# Mutating a nanobody against the MGS-like domain of carbamoyl phosphate synthase

The target is the MGS-like domain of the carbamoyl phosphate synthase large chain from Methanothermobacter thermautotrophicus.

Target sequence: MDLLNEGKVFISVRDQDKDKIADIVKKADELGFRIMATRGTARAVSDIADIEVVRKVSQGSPNIRDAILDGEVGLIINTPSGKQSADDGYLIRRMAVELGIPYVTTLAGARAALNAIEAVRMGKITVKSLDEYHGM

Starting nanobody, numbered sequentially along the chain: QVQLVESGGGLVQAGGSLRLSCAASGSISRFNIDGWYRQAPGKQRELVATIFTTGSTYYADSVKGRFTISRDNAKNTVYLQMNSLKPEDTAVYYCRHVQYLFALIYSYWGQGTQVTVSS

The two are predicted to dock like this:
């Protein structure tokens, strides 16, 4: 069994959010996420963390759909730009729902999700360590 | 914890069929991806087919229409039906089980089963 602390977060935010996500990217990096982003988002935060730039699904591989199919993605942060109804967004959201992957569409939601992930990870580590020593 | 047992590989003539099985045991979560990967000598491992808990399936272009992934939830077993086999399908086939707990990801691999397609 492998608990993957090295899962990926996908971040794609609308232009008006790009200067407001530094804390989100820093927190994801501190939690050990590898960070994937679309090109515009990646440029906005490339000085904060190592960013894997990915294509939109419509532009071919490698893209976020490929990463989801390989079981690599644990969190999706996508703030929509309004009238965008691309097939990519619907497909990715449907896949996330089917796999129980948190899919957040606001910056407040992203911050809340990262805090929740941190709490779950810290609790699991603590409980597992105590359980391992219990049989001694 | 999850253990995977693969079976069904072997030698077959081109145009023939094989059915691979991957039986999972242990604590299976409700959110999972099961899939088959293959690796031919000198090549990178590639995804062949994927099935989600919901039954949604995805296939590599090279196998669409010839391979079918399915799952028997009562047996926790995933199958890959391989029809119209070609020499290019020769590879070691690996099953993989991925399951999610919130943002935590647990990944398991089988040990692999050889499929050899002769011309």
């Amino acid at each position: 069994m492998d608990l993957l602390n090295e899962g990926k977060v996908f971040i794609s935010v609308r232009d008006q959010d790009k200067d407001k996500i530094a804390d989100i990217v820093k927190k994801a990096d501190e939690l050990g996420f590898r960070i994937m982003a679309t090109r515009g988002t990646a440029r906005a935060v490339s000085d904060i963390a190592d960013i894997e730039v990915v294509r939109k699904v419509s532009q071919g591989s490698p893209n976020i759909r490929d990463a989801i199919l390989d079981g690599e993605v644990g969190l999706i942060i996508n703030t929509p730009s309004g009238k965008q109804s691309a097939d990519d967004g619907y497909l990715i959201r449907r896949m996330a729902v089917e796999l129980g992957i948190p899919y957040v569409t606001t910056l407040a939601g992203a911050r809340a999700a990262l805090n929740a992930i941190e709490a779950v990870r810290m609790g699991k580590i603590t409980v597992k360590s105590l359980d391992e020593y219990h049989g001694m | 914890q999850v253990q995977l047992v693969e079976s069904g590989g072997g030698l077959v003539q081109a145009g023939g069929s094989l059915r691979l099985s991957c039986a999972a045991s242990g604590s299976i979560s409700r959110f999972n991806i099961d899939g088959w990967y293959r690796q031919a000598p000198g090549k990178q491992r590639e995804l062949v087919a994927t099935i989600f808990t919901t039954g949604s399936t995805y296939y590599a272009d090279s196998v669409k229409g010839r391979f079918t992934i399915s799952r028997d939830n009562a047996k926790n077993t995933v199958y890959l039906q391989m029809n119209s086999l070609k020499p290019e399908d020769t590879a070691v086939y690996y099953c993989r089980h991925v399951q999610y707990l919130f943002a935590l990801i647990y990944s398991y691999w089988g040990q692999g089963t050889q499929v050899t397609v002769s011309s």

All structures and binding outcomes here are computer predictions, not measurements.

## Mutant 1

The nanobody's threonine 50 went to asparagine, tyrosine 58 to asparagine and leucine 104 to tyrosine. In CDR2, Thr50 had grazed the target's Leu69, while Tyr58 packed against target Arg65 and Leu69. Leu104, in CDR3, had brushed target Val120 and Arg121.

The mutant ranked far worse than the starting design, which remained the reference. No reliable pose emerged, but polar asparagines may be poor partners for the target's hydrophobic Leu69.

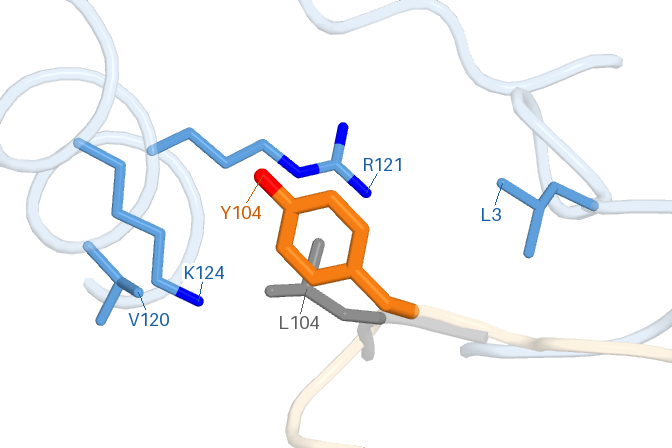
Leucine 104 to tyrosine near target Val120 and Arg121, with the old side chain gray, the new one orange and target residues blue. Dashes in these pictures mark polar contacts in a single prediction; the text follows the consensus of the predictions, so the two can differ.

## Mutant 2

Both mutations were in CDR3: phenylalanine 102 to leucine and serine 107 to glycine. Phe102 had rested on target Pro102, Ala116 and Ile117, and Ser107 had shared a backbone hydrogen bond with target Asp2.

Predicted binding was sharply reduced, and the reference stood. With no dependable pose, the cause is unclear, though glycine may have loosened the loop.

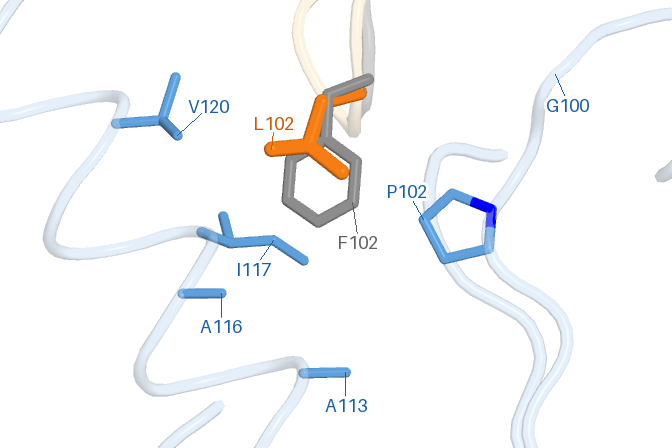
Phenylalanine 102 to leucine beside target Pro102, Ala116 and Ile117.

## Mutant 3

Here phenylalanine 52 went to leucine, alanine 103 to phenylalanine and tyrosine 106 to arginine. On the target, Phe52 had covered Leu69, Met95, Glu98 and Leu99, Ala103 had touched Ile117, and Tyr106 had leaned on Leu3.

This combination ranked better and became the reference. Phe103 spread across target Phe33, Ile117 and Val120, Leu52 kept target Glu98 and Leu99, and Arg106 lay against target Leu4. Fuller coverage of the hydrophobic patch around Ile117 may have helped, although no mutation was tested alone.

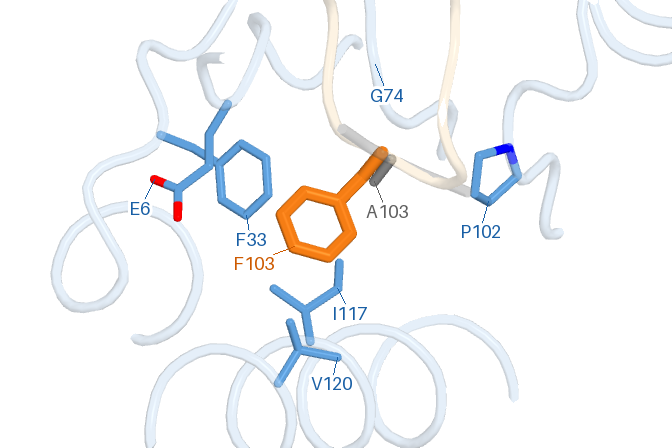
Alanine 103 to phenylalanine among target Phe33, Ile117 and Val120.

## Mutant 4

The mutations were threonine 54 to serine, leucine 104 to isoleucine and tyrosine 108 to aspartate. Thr54 had hydrogen-bonded to target Glu98, Leu104 had packed against target Glu6, and Tyr108 had no lasting contact.

The calculation disfavored the mutant, so it was dropped. Ser54 preserved the hydrogen bond and Asp108 stayed clear of the target, but Ile104 lost Glu6 and only grazed target Leu4. Isoleucine branches nearer the backbone than leucine and perhaps fitted less well.

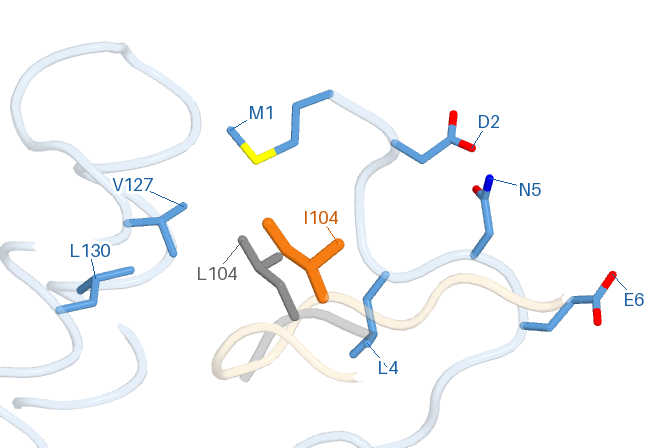
Leucine 104 to isoleucine near target Leu4, Asn5 and Glu6.

## Mutant 5

Serine 29 and isoleucine 33, both in CDR1, went to leucine, and tyrosine 58 went to phenylalanine. Ser29 had no stable contact, Ile33 had touched target Leu69 and Leu99, and Tyr58 had lain on target Arg65 and Leu69.

Predicted binding improved, making this the new reference. Leu29 stayed off the target, Leu33 kept the same partners, and Phe58 rested on Leu69. The nanobody's Leu47 and Thr50 also settled against that leucine, so closer nonpolar packing around it may explain the gain.

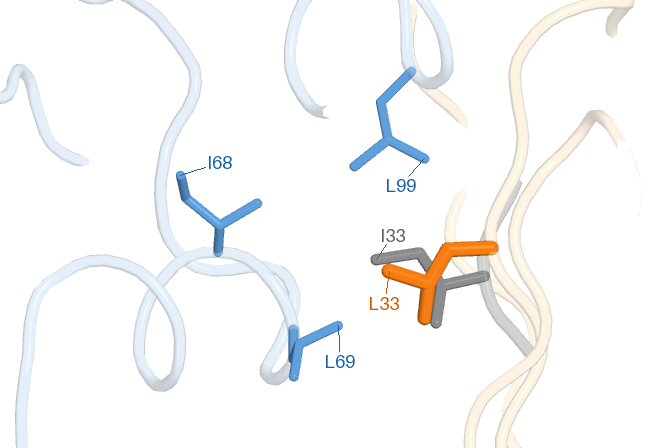
Isoleucine 33 to leucine beside target Ile68, Leu69 and Leu99.

## Mutant 6

In CDR3, arginine 96 went to leucine, phenylalanine 103 to leucine and serine 107 to phenylalanine. Arg96 had formed a salt bridge and a hydrogen bond with target Asp70, the latter to its backbone. Phe103 had covered target Phe33, Ile117, Val120 and Arg121, while Ser107 had no steady partner.

The predicted effect was strongly negative, and the mutant was discarded. It had no trustworthy pose. Leucine can supply neither of arginine's polar interactions, making position 96 a plausible cause.

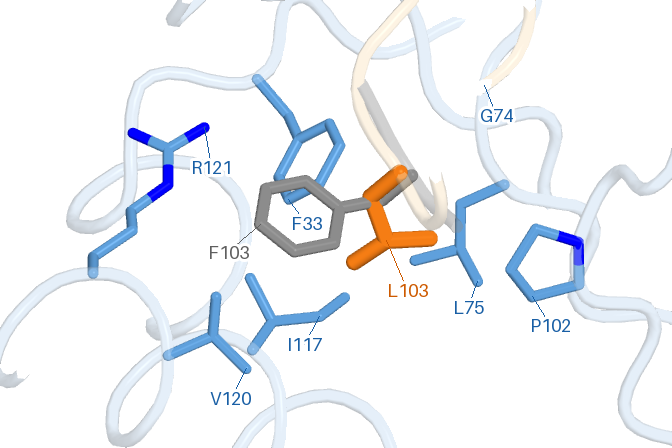
Phenylalanine 103 to leucine, overlaid on the earlier design's pose, near target Phe33, Ile117 and Val120.

## Mutant 7

This mutant changed phenylalanine 102 to glycine, phenylalanine 103 to alanine and arginine 106 to tyrosine. Phe102 had been only skimming target Gly74, Gly100 and Pro102. Phe103 had sat on the patch around target Ile117, and Arg106 on target Leu3.

Predicted binding was essentially unchanged, and the reference was kept. Ala103 reached only Ile117, Tyr106 held Leu3, and Arg96 lost its salt bridge. New packing by the nanobody's Val98, Ile105 and Tyr108 on target Gly71, Glu72 and Met1, respectively, may have compensated. Neither aromatic ring was indispensable in this setting.

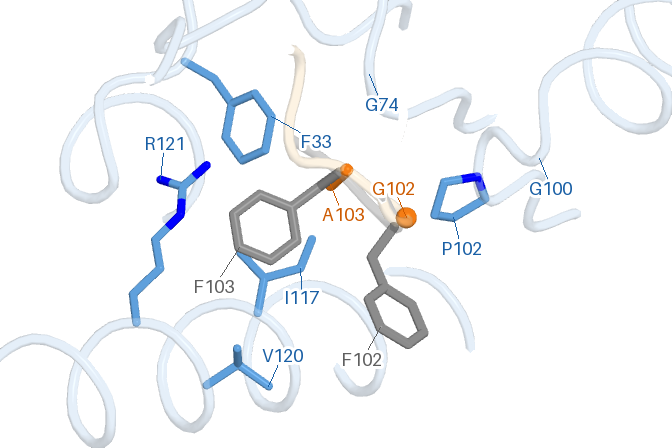
Phenylalanine 103 to alanine and phenylalanine 102 to glycine, near target Phe33, Pro102 and Ile117.

## Mutant 8

Phenylalanines 31 and 103 both went to histidine, and leucine 33 went to valine. On the target, Phe31 had covered Glu98, Leu99 and Gly100, Leu33 had bridged Leu69 and Leu99, and Phe103 had occupied the Ile117 patch.

These mutations were computed to be highly unfavorable and were not kept. His31 hydrogen-bonded to the target's Glu98 backbone, and His103 to target Glu6. However, Val33 no longer reached Leu69, His103 lost Val120, and the nanobody's Ser56 lost its bond to Glu98. The new polar contacts apparently could not make up for these losses.

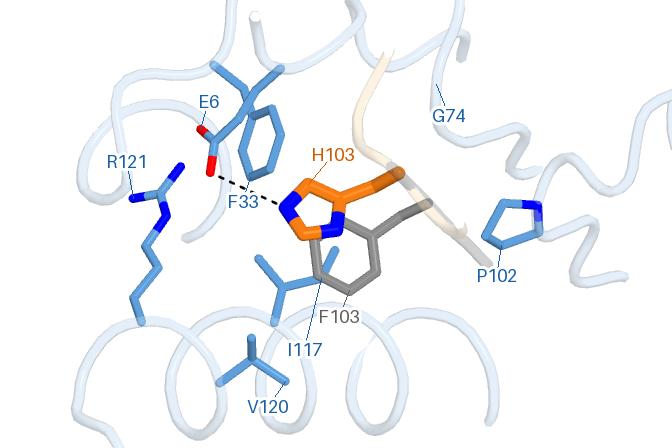
Phenylalanine 103 to histidine among target Glu6, Phe33 and Ile117.

## Mutant 9

Aspartate 34 in CDR1 went to arginine, and glutamine 99 in CDR3 to glutamate. Neither had made steady contact with the target.

The calculation favored this pair, and it became the reference. Arg34 still had no target partner and Glu99 only grazed target Leu4, while the nanobody's Leu104 gained packing on target Asn5 and Glu6. The mutated residues' contacts do not explain the result, though the new charges might have influenced how CDR3 sat.

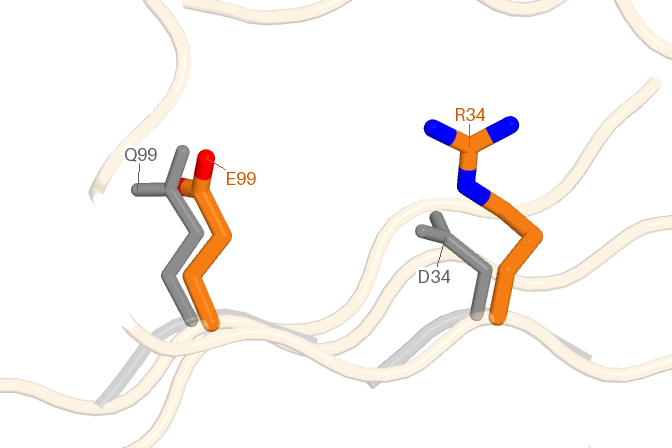
Glutamine 99 to glutamate and aspartate 34 to arginine, with no target residue near enough to be drawn.

## Mutant 10

Next came phenylalanine 31 to leucine, serine 56 to aspartate and valine 98 to proline. Phe31 had packed on target Leu99 and Gly100, Ser56 had hydrogen-bonded to target Glu98, and Val98 had brushed target Gly71.

The mutant ranked much worse and was set aside. Leu31 and Pro98 made no lasting contact. Asp56 formed a salt bridge with target Arg94, but both it and the nanobody's Thr54 lacked the earlier bonds to Glu98. A negative charge beside that glutamate may have displaced CDR2.

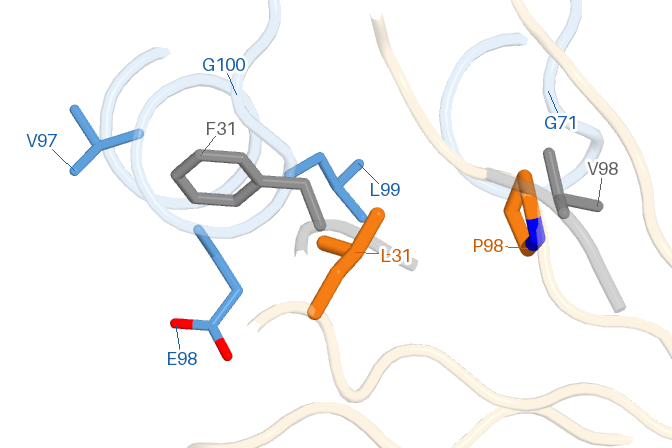
Phenylalanine 31 to leucine and valine 98 to proline, near target Gly71, Leu99 and Gly100.

## Mutant 11

Phenylalanine 58 went to leucine, phenylalanine 102 to tryptophan and isoleucine 105 to lysine. Phe58 had touched target Arg65, Leu69 and Met95, and Phe102 target Pro102 and Ile117. Ile105 had lain on target Gly7, Val73 and Gly74, with a backbone bond to target Asn5.

Predicted binding fell steeply, leaving the reference in place. The pose shifted: Leu58 moved toward target Asp66 and Asp70, Trp102 met target Leu130, and Lys105 bonded to the target's Gly71 backbone. Bulkier or charged side chains may not have fitted the original CDR3 site.

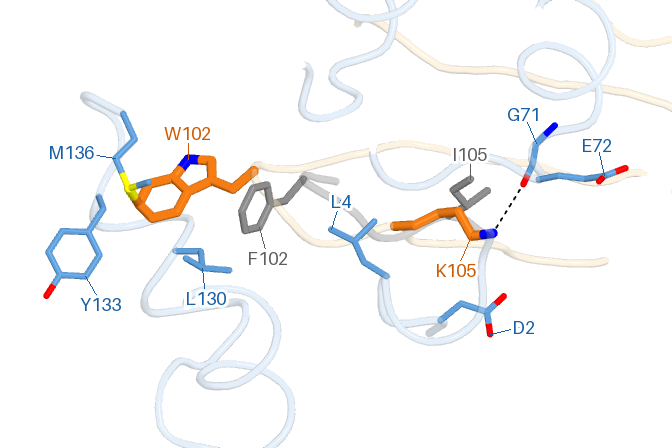
Phenylalanine 102 to tryptophan and isoleucine 105 to lysine, with target Gly71, Glu72 and Leu130.

## Mutant 12

The mutations were asparagine 32 to isoleucine, leucine 104 to arginine and isoleucine 105 to valine. Asn32 had grazed target Leu99, Leu104 had packed along target Leu4, Asn5 and Glu6, and Ile105 had covered target Gly7, Val73 and Gly74.

The calculation strongly disfavored them, and none was kept. Ile32 packed on Leu99, but the nanobody's Phe31 lost its hold there, and Val105 traded its packing partners for target Glu72. Arg104 formed a salt bridge with Glu6 yet came close to target Arg121, where repulsion may have offset the benefit.

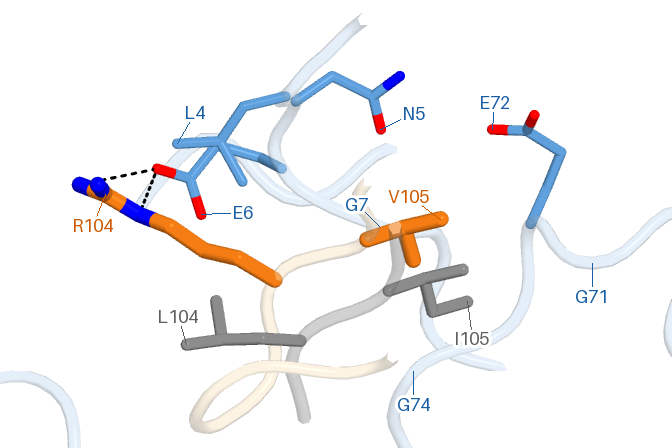
Isoleucine 105 to valine and leucine 104 to arginine, near target Asn5, Glu6 and Glu72.

## Mutant 13

Threonine 53 went to phenylalanine, arginine 96 to alanine and arginine 106 to lysine. Thr53 had brushed target Glu98, and Arg96 had bonded to the target's Asp70 backbone. Arg106 had bonded to the target's Asp2 backbone while lying along Leu3 and Leu4.

The predicted effect was severely negative, so the reference stayed. As in mutant 6, no reliable pose was found with Arg96 gone. That suggests an anchoring role, although other mutations accompanied it both times.

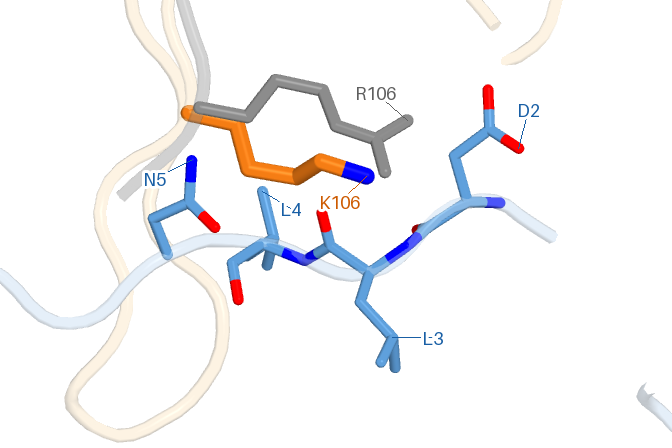
Arginine 106 to lysine, overlaid on the earlier design's pose, beside target Asp2, Leu3 and Leu4.

## Mutant 14

In CDR3, leucine 101 went to phenylalanine, phenylalanine 102 to valine and arginine 106 to leucine. Leu101 had skimmed target Leu4, Phe102 had rested on target Pro102 and Ile117, and Arg106 had held target Asp2, Leu3 and Leu4.

This mutant ranked far below the reference and was dropped. No credible pose was available to explain why. Simple loss of bulk at 102 seems insufficient, since glycine was tolerated there in mutant 7.

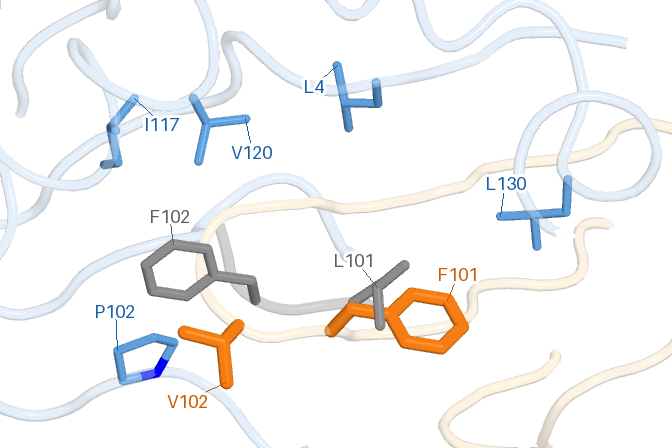
Phenylalanine 102 to valine and leucine 101 to phenylalanine, near target Leu4, Pro102 and Ile117.

## Mutant 15

Leucine 29 went to isoleucine and leucine 104 to arginine. Leu29 had just reached target Leu4, while Leu104 had packed along target Leu4, Asn5 and Glu6.

The pair was computed to be very unfavorable, and the reference held. Ile29 made no steady contact. As in mutant 12, Arg104 paired with Glu6 but approached target Arg121, and the nanobody's Phe31 came off target Leu99 and Gly100. The repetition strengthens the suspicion that arginine suits 104 poorly.

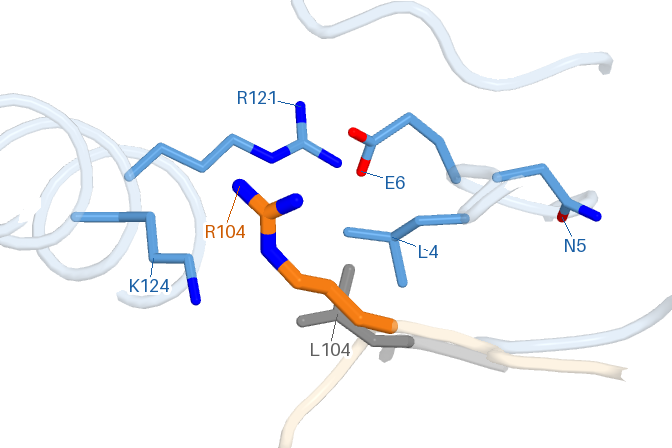
Leucine 104 to arginine near target Glu6, Arg121 and Lys124.

## Mutant 16

Threonine 53 went to isoleucine, phenylalanine 103 to alanine and arginine 106 to phenylalanine. Thr53 had grazed target Glu98. Phe103 had covered target Glu6, Phe33, Ile117 and Val120, with a backbone bond to target Gly7, and Arg106 had engaged target Asp2 through Leu4.

Predicted binding was greatly reduced, and the mutant was abandoned. Ile53 still only grazed Glu98, Ala103 kept just Ile117, and Phe106 moved to target Met1. The nanobody's Phe31 also lost its packing. Because Ala103 was tolerated in mutant 7, the combined losses seem the likelier cause.

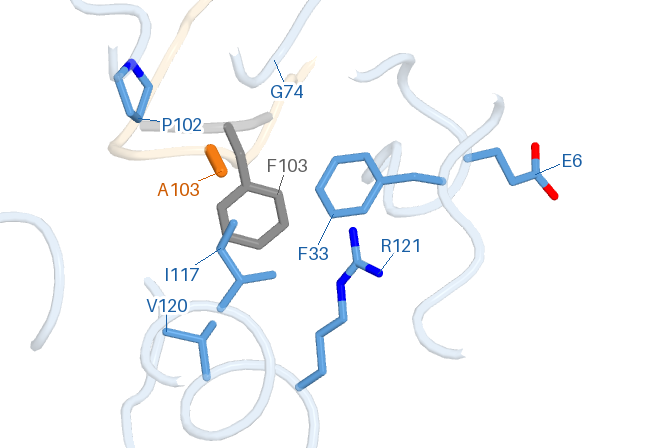
Phenylalanine 103 to alanine among target Phe33, Ile117 and Val120.

## Mutant 17

Asparagine 32 went to serine, serine 56 to proline and phenylalanine 103 to leucine. Asn32 had brushed target Leu99, Ser56 had hydrogen-bonded to target Glu98, and Phe103 had covered the Ile117 patch while its backbone bonded to target Gly7.

The mutant ranked about level with the reference, which was retained. Ser32 still brushed Leu99, Pro56 packed on Glu98, and Leu103 kept Ile117 and the Gly7 bond. New contacts, including Leu33 on target Leu69 and a bond from Tyr100 to the target's Ile68 backbone, may have balanced the losses.

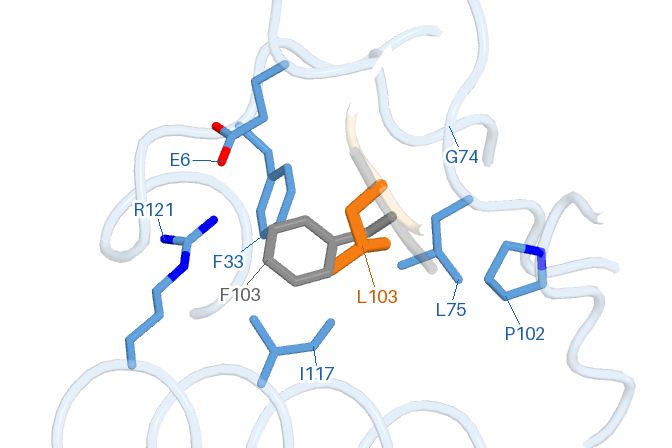
Phenylalanine 103 to leucine near target Phe33, Pro102 and Ile117.

## What this target wants

The best design was mutant 9, which also carried the mutations of mutants 3 and 5. It ranked far better than the start, and its interface was predicted with confidence.

Final sequence: QVQLVESGGGLVQAGGSLRLSCAASGSILRFNLRGWYRQAPGKQRELVATILTTGSTFYADSVKGRFTISRDNAKNTVYLQMNSLKPEDTAVYYCRHVEYLFFLIRSYWGQGTQVTVSS

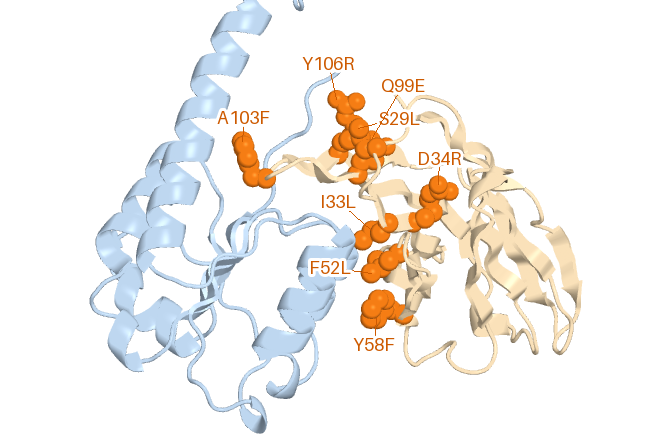
The final complex, with the target pale blue, the nanobody pale orange and side chains that differ from the start as orange spheres.

The predictions favor nonpolar cover for the target's Leu69 and Leu99. The nanobody's Leu47, Thr50 and Phe58 met the former, while Phe31, Leu33, Leu52 and Tyr100 met the latter. Beside these, they favor hydrogen-bond donors for the acidic residues: Tyr37 and Arg96 for target Asp70, and Thr54 and Ser56 for target Glu98, although proline was tolerated at 56.

In CDR3, the calculations favor hydrophobic residues from 102 to 105. Phe102 and Phe103 covered the area around target Ile117, though smaller residues sufficed in some combinations. Leu104, Ile105 and Arg106 followed the target's N-terminal stretch, with backbone bonds from 103 and 105 to target Gly7 and Asn5.

The predictions argue against removing Arg96, replacing Phe31, Leu104 or Ile105, losing the aromatic ring at 58, and placing a negative charge near target Glu98 or a positive one near target Arg121. All of these mutations came in groups, so their individual effects remain inferences.